Researcher: A glutamate stands out among the glycines and prolines of this site, which lies on an ABM domain-containing protein from a marine metagenome.

The target is: MSVMVTVEFPLQPGKRDEFIGLLREALKDTRAYDGNESVDTLVEHGDTSVLLIEKWQTAEHHKAYHQWRIDTGLGELIGPFVSGAPIVRYFDSNIA

The starting nanobody, numbered sequentially along its chain, is: EVQLVESGGGLVQAGGSLRLSCVASGITVETHSLAWYRQPPGNERDWVATIRGDTTKYADSVKGRFTVSRDNAKNTLYLQMNSLEPEDTATYYCWDFNDLIWGQGTLVTVSS

The two are predicted to dock like this:
């Protein structure tokens, strides 16, 4: 069954629009990556963080994708935009 | 257990130099994407530098003054800080992108 993954990027002040532009391009590759099912981008009120809500076939698919991003420069790319480390959480879908 | 332990912080006069260390255990610094962040008093954490393999990148505010490096034999990440200014005063943190963990921080105070 699919897994939901959240990725929260705490933002530096004033960086929302530039970071969203970066994500718009980067998420094309995310949506094409083996095992990705969807990505929605949310911006916290007050522009203090960006939250990605992602659906993946398995947690292992996302972990492989995350490693690929690290190997291709994620840390260098996002450093100027964030005020803290990205927060990654894995969830099982449930019926409520 | 993955741990990052920063050290080398202290009080230094403007124009001075200081080297920070981040000793890692449970990971290999050679194969990880590691970064230095800093948190000035009363402010958010701010990116300083990232190192991954032979690639380094610096915040504009520190470029030319700070150098990130590592010693693979000691499994240690370094931040050499030269030409320190009062605005460099902060708690400095080591960050591991691969394991999503922080060190505990080391305080640097630059007096005018």

Modeller: That is the target's Glu76, on a helix flanked by loops. All the structures here, and all verdicts on whether a swap helps, harms or preserves binding, are computed rather than measured.

Researcher: What do T55H and K57F do in the nanobody's CDR2?

Modeller: The design ranks lower. Thr55 and Lys57 originally rest against target Glu76, and Lys57 hydrogen-bonds to its backbone. The variant has no reliable pose. Losing a positive charge beside that acid may hurt, but the swaps cannot be separated.

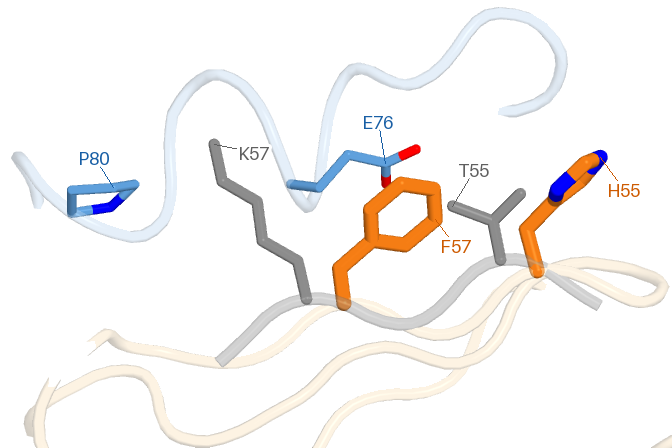
T55H and K57F near Glu76 and Pro80, with old side chains gray, new ones orange and target residues blue. These views use one predicted model apiece and draw its polar contacts as dashes; the description keeps to bonds found in a majority of the models.

Researcher: And S33Y, in CDR1?

Modeller: Predicted affinity decreases sharply. Ser33 only grazes target Ile70, and with tyrosine the model cannot place the nanobody confidently. There may be too little room for a ring.

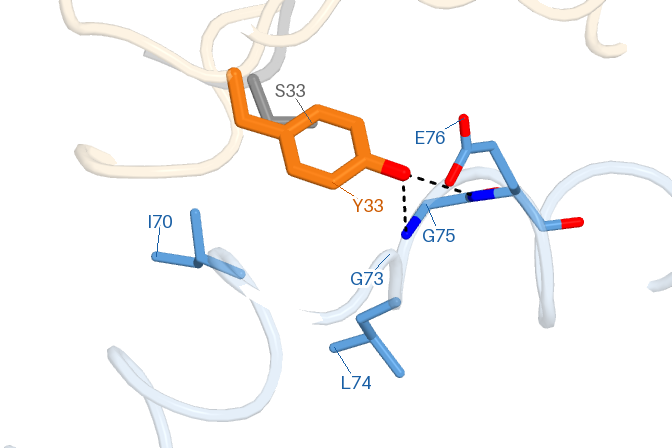
S33Y with target Ile70, Gly75 and Glu76.

Researcher: What about W95L, in CDR3?

Modeller: It ranks far higher and becomes the current lead. Both side chains lie against target Ala85, so the change shows elsewhere. Framework Tyr37 gains packing and a backbone hydrogen bond at target Gly79, and Glu44 reaches target Pro13, while Asp46 loses its bond to target Gln12. The smaller leucine probably lets the surfaces settle together.

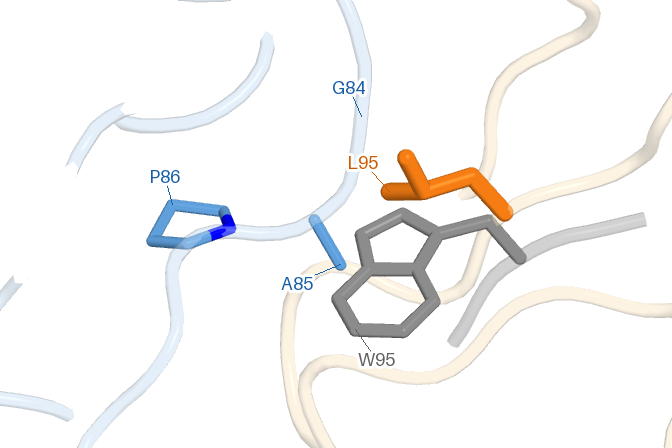
W95L beside target Gly84, Ala85 and Pro86.

Researcher: How do N98M and L100W fare in that loop?

Modeller: Together they are computed to be strongly unfavorable. Met98 keeps Asn98's contact with target Ile70 but loses the backbone hydrogen bond to target His66. Trp100 trades Leu100's contacts with target His66 and Val88 for Ala85. Nanobody Phe97 also loses its bond to His66, suggesting that the pair displaces the loop.

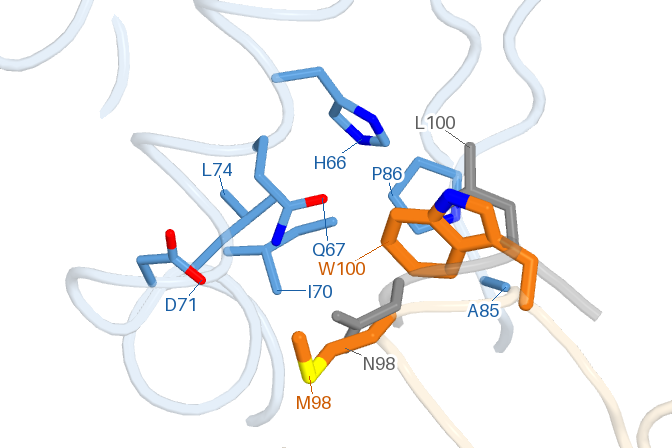
N98M and L100W near target His66, Ile70 and Pro86.

Researcher: Suppose we combine L95W and F97N.

Modeller: That design is much less likely to bind, by the model. Asn97 retains the backbone bond to target His66 but none of Phe97's packing on target Gly75, Ile78 and Pro86. Trp95 still touches target Ala85, while Tyr37 loses its bond to target Gly79. Both restored bulk and lost nonpolar contact could contribute.

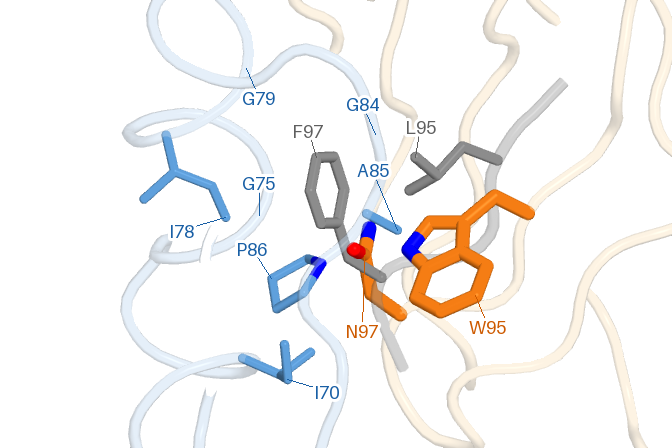
L95W and F97N with target Gly75, Ile78, Ala85 and Pro86.

Researcher: What does T55S do in CDR2?

Modeller: It is expected to reduce affinity. Threonine packs against target Glu76, whereas serine hydrogen-bonds to it. An exposed bond competes with water, so it may not repay the missing methyl group.

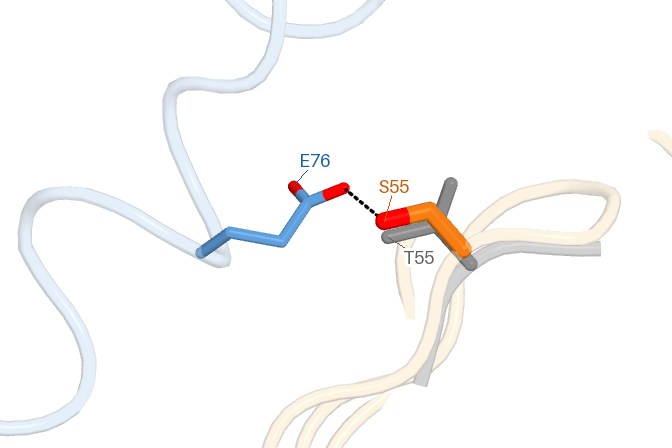
T55S beside target Glu76.

Researcher: And L100A, in CDR3?

Modeller: The ranking is about level, so the current lead stays. Leucine touches target His66, Pro86 and Val88, while alanine only brushes Ala85 and Pro86. With nearby contacts both gained and lost, the leucine appears dispensable.

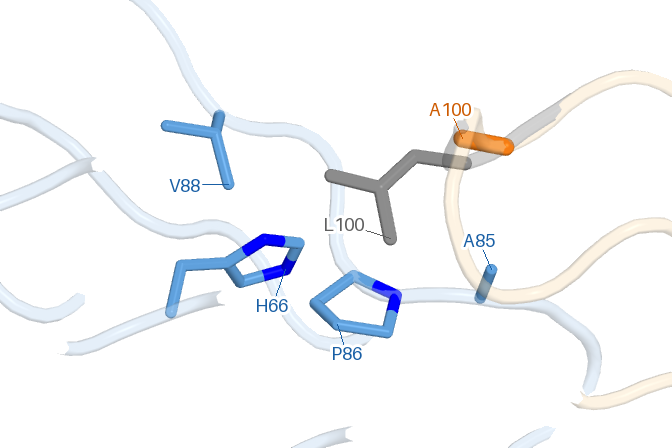
L100A near target His66, Ala85, Pro86 and Val88.

Researcher: What happens with T50P in CDR2 plus F97L?

Modeller: The design ranks far lower. Thr50's contact with target Glu76 and Phe97's packing on target Gly75, Ile78 and Pro86 give way to an uncertain pose. Proline could strain the strand and leucine could underfill the ring's space, but this pair cannot tell us which matters.

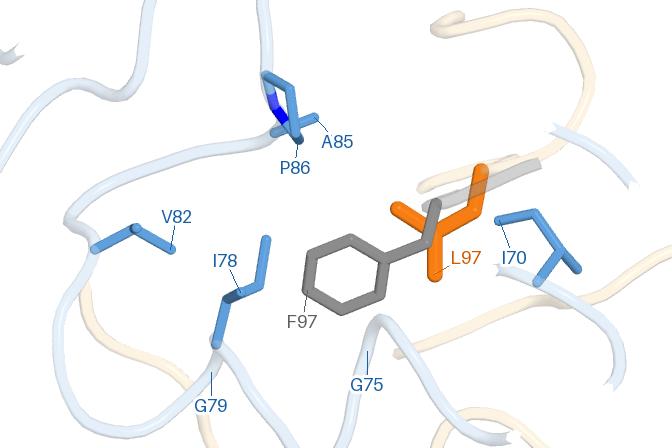
F97L with target Gly75, Ile78 and Pro86.

Researcher: How about N98R together with L100A?

Modeller: Predicted affinity increases, and both swaps join W95L in the current lead. Arg98 preserves the backbone bond to target His66 and the packing on Ile70, and its long side chain adds a hydrogen bond to target Gln67. Ala100 again makes little contact. Since L100A alone is neutral, the arginine probably supplies the gain.

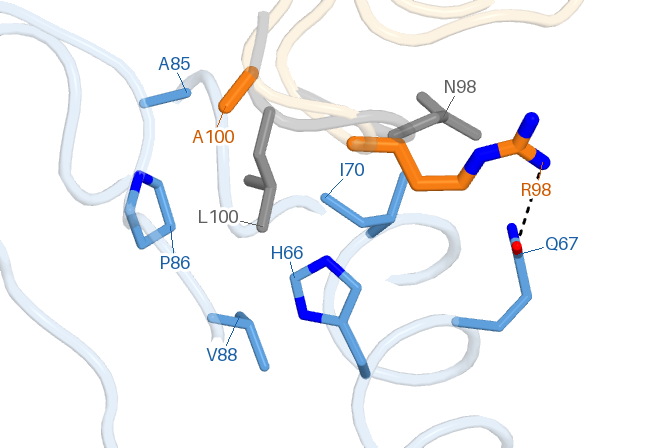
N98R and L100A near target His66, Gln67, Ile70 and Pro86.

Researcher: What do L95K and F97S give?

Modeller: A large drop in predicted affinity. Leu95 normally covers target Gly84 and Ala85, and Phe97 spans Gly75, Ile78, Ala85 and Pro86. The variant has no dependable pose, plausibly because a charge and a small hydroxyl suit that nonpolar patch poorly.

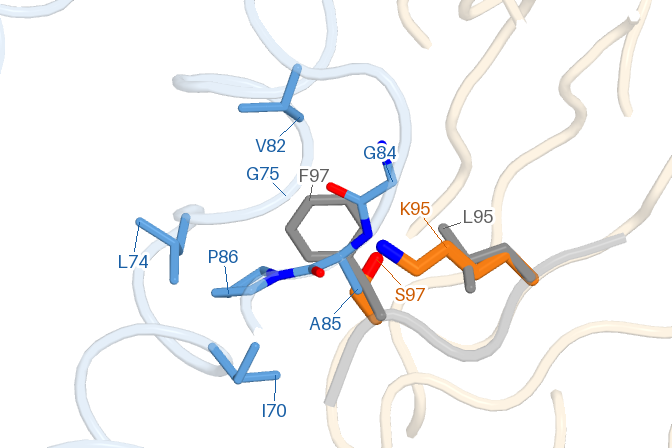
L95K and F97S, laid onto the earlier design's pose, near target Gly75, Gly84, Ala85 and Pro86.

Researcher: And F97L by itself?

Modeller: It is computed to be strongly unfavorable. Leucine keeps target Ala85 and picks up Ile70, but gives up Gly75, Ile78 and Pro86. Nanobody Arg98 and Tyr37 each lose a hydrogen bond too. Being nonpolar seems insufficient here without the breadth of a ring.

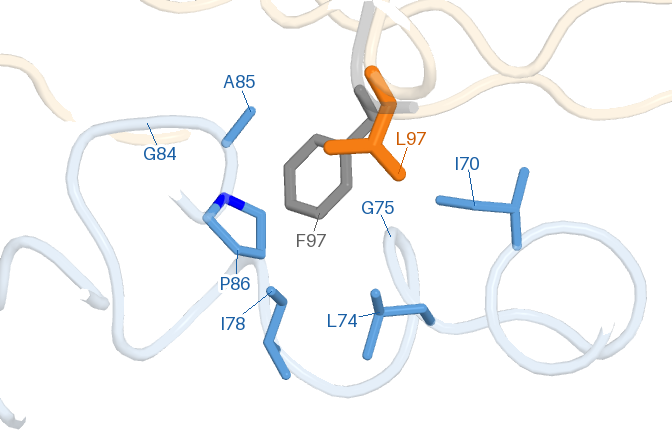
F97L among target Ile70, Gly75, Ile78 and Ala85.

Researcher: What about R52K, in CDR2?

Modeller: It ranks far lower. Arg52 forms a salt bridge with target Glu76, hydrogen-bonds to the backbone of Asp71, and lies against Asp71 and Gly73. Lysine touches both acids but makes neither bond, although nanobody Ser33 gains one to Glu76. Arginine's broad guanidinium group can probably bridge partners that a single amine cannot.

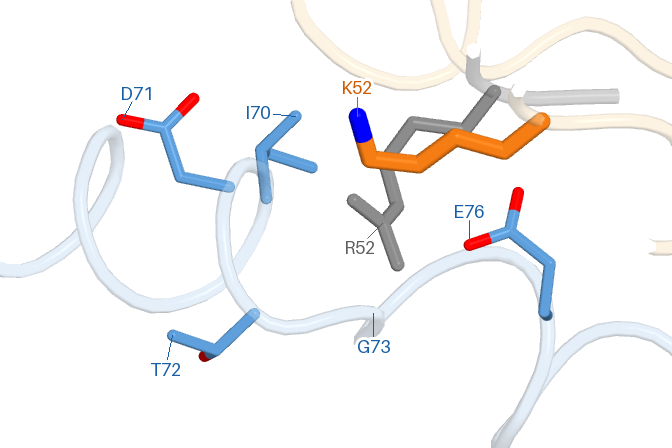
R52K with target Asp71, Gly73 and Glu76.

Researcher: How does T50P do alongside R98K?

Modeller: The pair is expected to reduce affinity. Pro50 touches target Gly75 and Glu76 as threonine does. Lys98 keeps the bond to target Gln67 but loses the backbone bond to His66, and Tyr37 loses its bonds to target Gly79 and Val82. Either swap could be responsible.

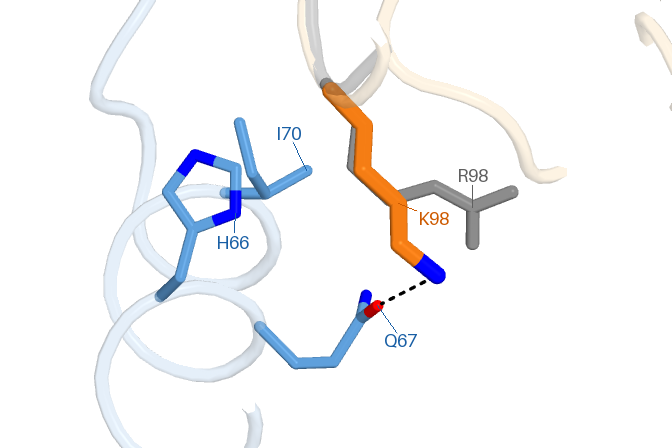
R98K beside target His66, Gln67 and Ile70.

Researcher: And R52Y?

Modeller: Binding becomes much less likely, by the model, and no pose is trustworthy. Tyrosine is uncharged and cannot reproduce arginine's salt bridge with target Glu76, which may explain part of the loss.

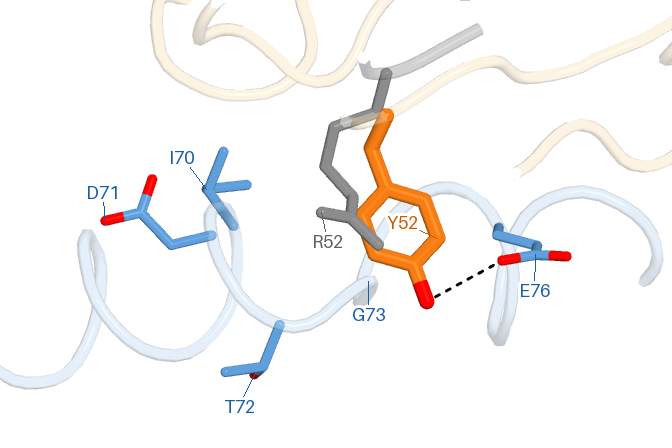
R52Y near target Asp71, Gly73 and Glu76.

Researcher: What does F97W do?

Modeller: It is expected to enhance affinity and enters the current lead. Tryptophan retains all of phenylalanine's packing partners and adds target Gly79 and Val82. Nanobody Thr50 gains a hydrogen bond to the backbone of target Gly75, and Tyr37 packs against Val82. Glycines leave the backbone exposed, which likely suits a wide, flat ring.

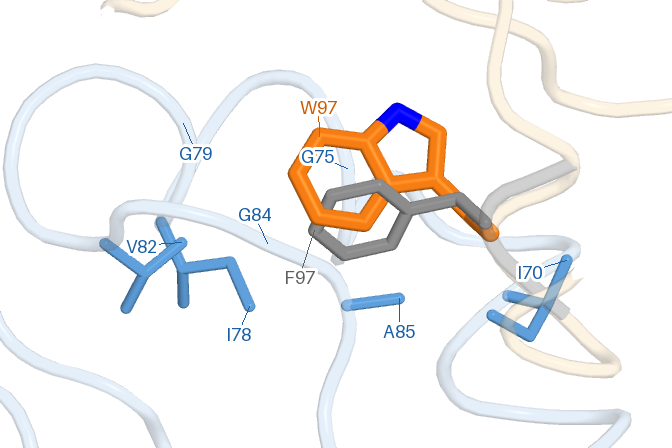
F97W with target Gly75, Ile78, Gly79, Val82 and Ala85.

Researcher: How about T50Y?

Modeller: Predicted affinity decreases steeply. Tyrosine still contacts target Gly75 and Glu76 but loses threonine's bond to the Gly75 backbone. Trp97 also comes away from target Gly79, and Tyr37 from Val82, as though the extra bulk props the interface open.

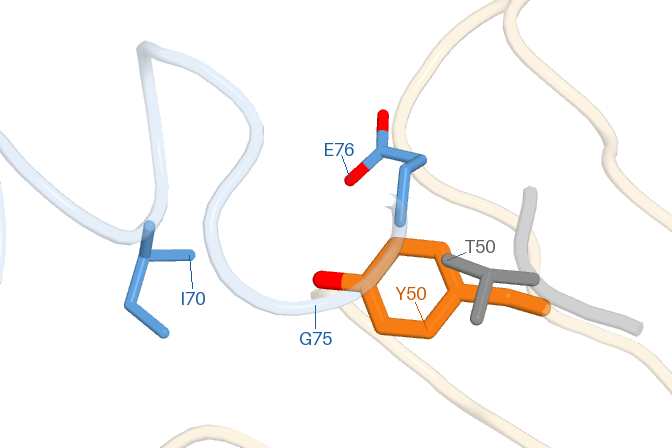
T50Y beside target Gly75 and Glu76.

Researcher: What about L95W with R98K?

Modeller: That design ranks far lower. Leu95's packing on target Gly84 and Ala85 and Arg98's bonds to His66 and Gln67 give way to an unresolved pose. This fits the earlier preference for leucine over tryptophan, though the lysine's share is unknown.

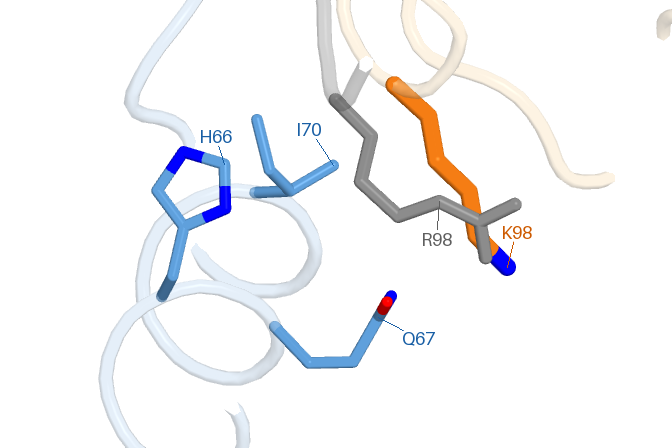
R98K near target His66, Gln67 and Ile70.

Researcher: And R52K, now with Trp97 present?

Modeller: It is computed to be unfavorable, though less severely than before. Lysine holds the bond to the backbone of target Asp71 but loses Gly73 and the Glu76 salt bridge. That bridge is missing in both lysine designs, which points to its importance.

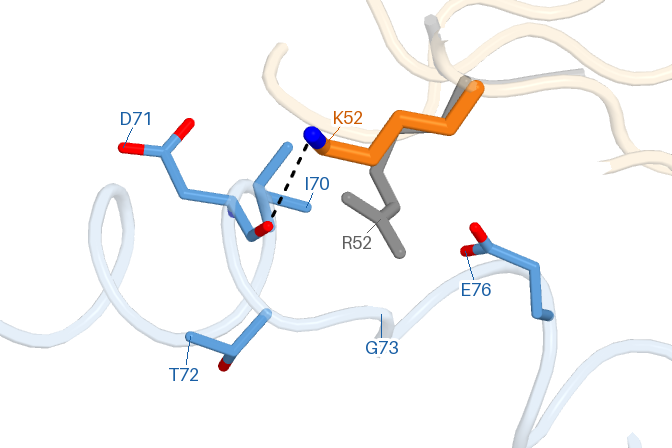
R52K with target Asp71, Gly73 and Glu76.

Researcher: Which design is best overall?

Modeller: The one carrying W95L, F97W, N98R and L100A. It ranks far higher than the start and has a confident predicted interface.

Its sequence is: EVQLVESGGGLVQAGGSLRLSCVASGITVETHSLAWYRQPPGNERDWVATIRGDTTKYADSVKGRFTVSRDNAKNTLYLQMNSLEPEDTATYYCLDWRDAIWGQGTLVTVSS

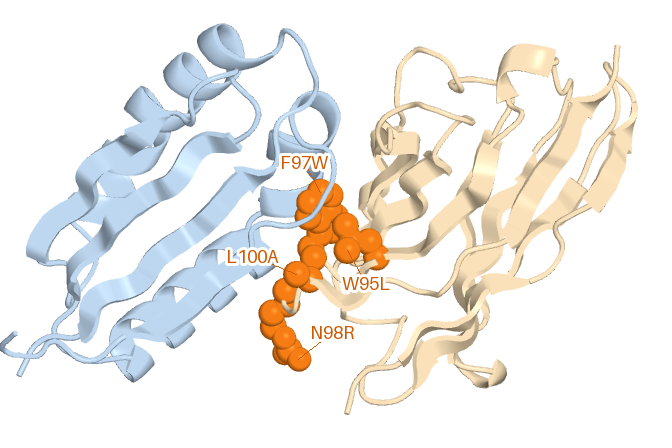
The whole final complex, with the target pale blue, the nanobody pale orange and side chains that differ from the start as orange spheres.

Researcher: So what does this target want from a binder?

Modeller: The predictions favor a broad aromatic at nanobody position 97, preferably tryptophan, over the target's nonpolar patch from Gly75 to Pro86, with the more compact leucine at 95 against Gly84 and Ala85. They favor arginine at 52, bridging target Asp71 and Glu76, and at 98, reaching target Gln67. Thr50, Thr55 and Lys57 are best kept around Glu76, while position 100 tolerates alanine. Framework Tyr37 and Trp47 add modelled contacts around target Gly79, though neither is varied here.

The predictions argue against tyrosine at 33 or 50, tryptophan at 95, a smaller side chain at 97, and lysine or tyrosine at 52.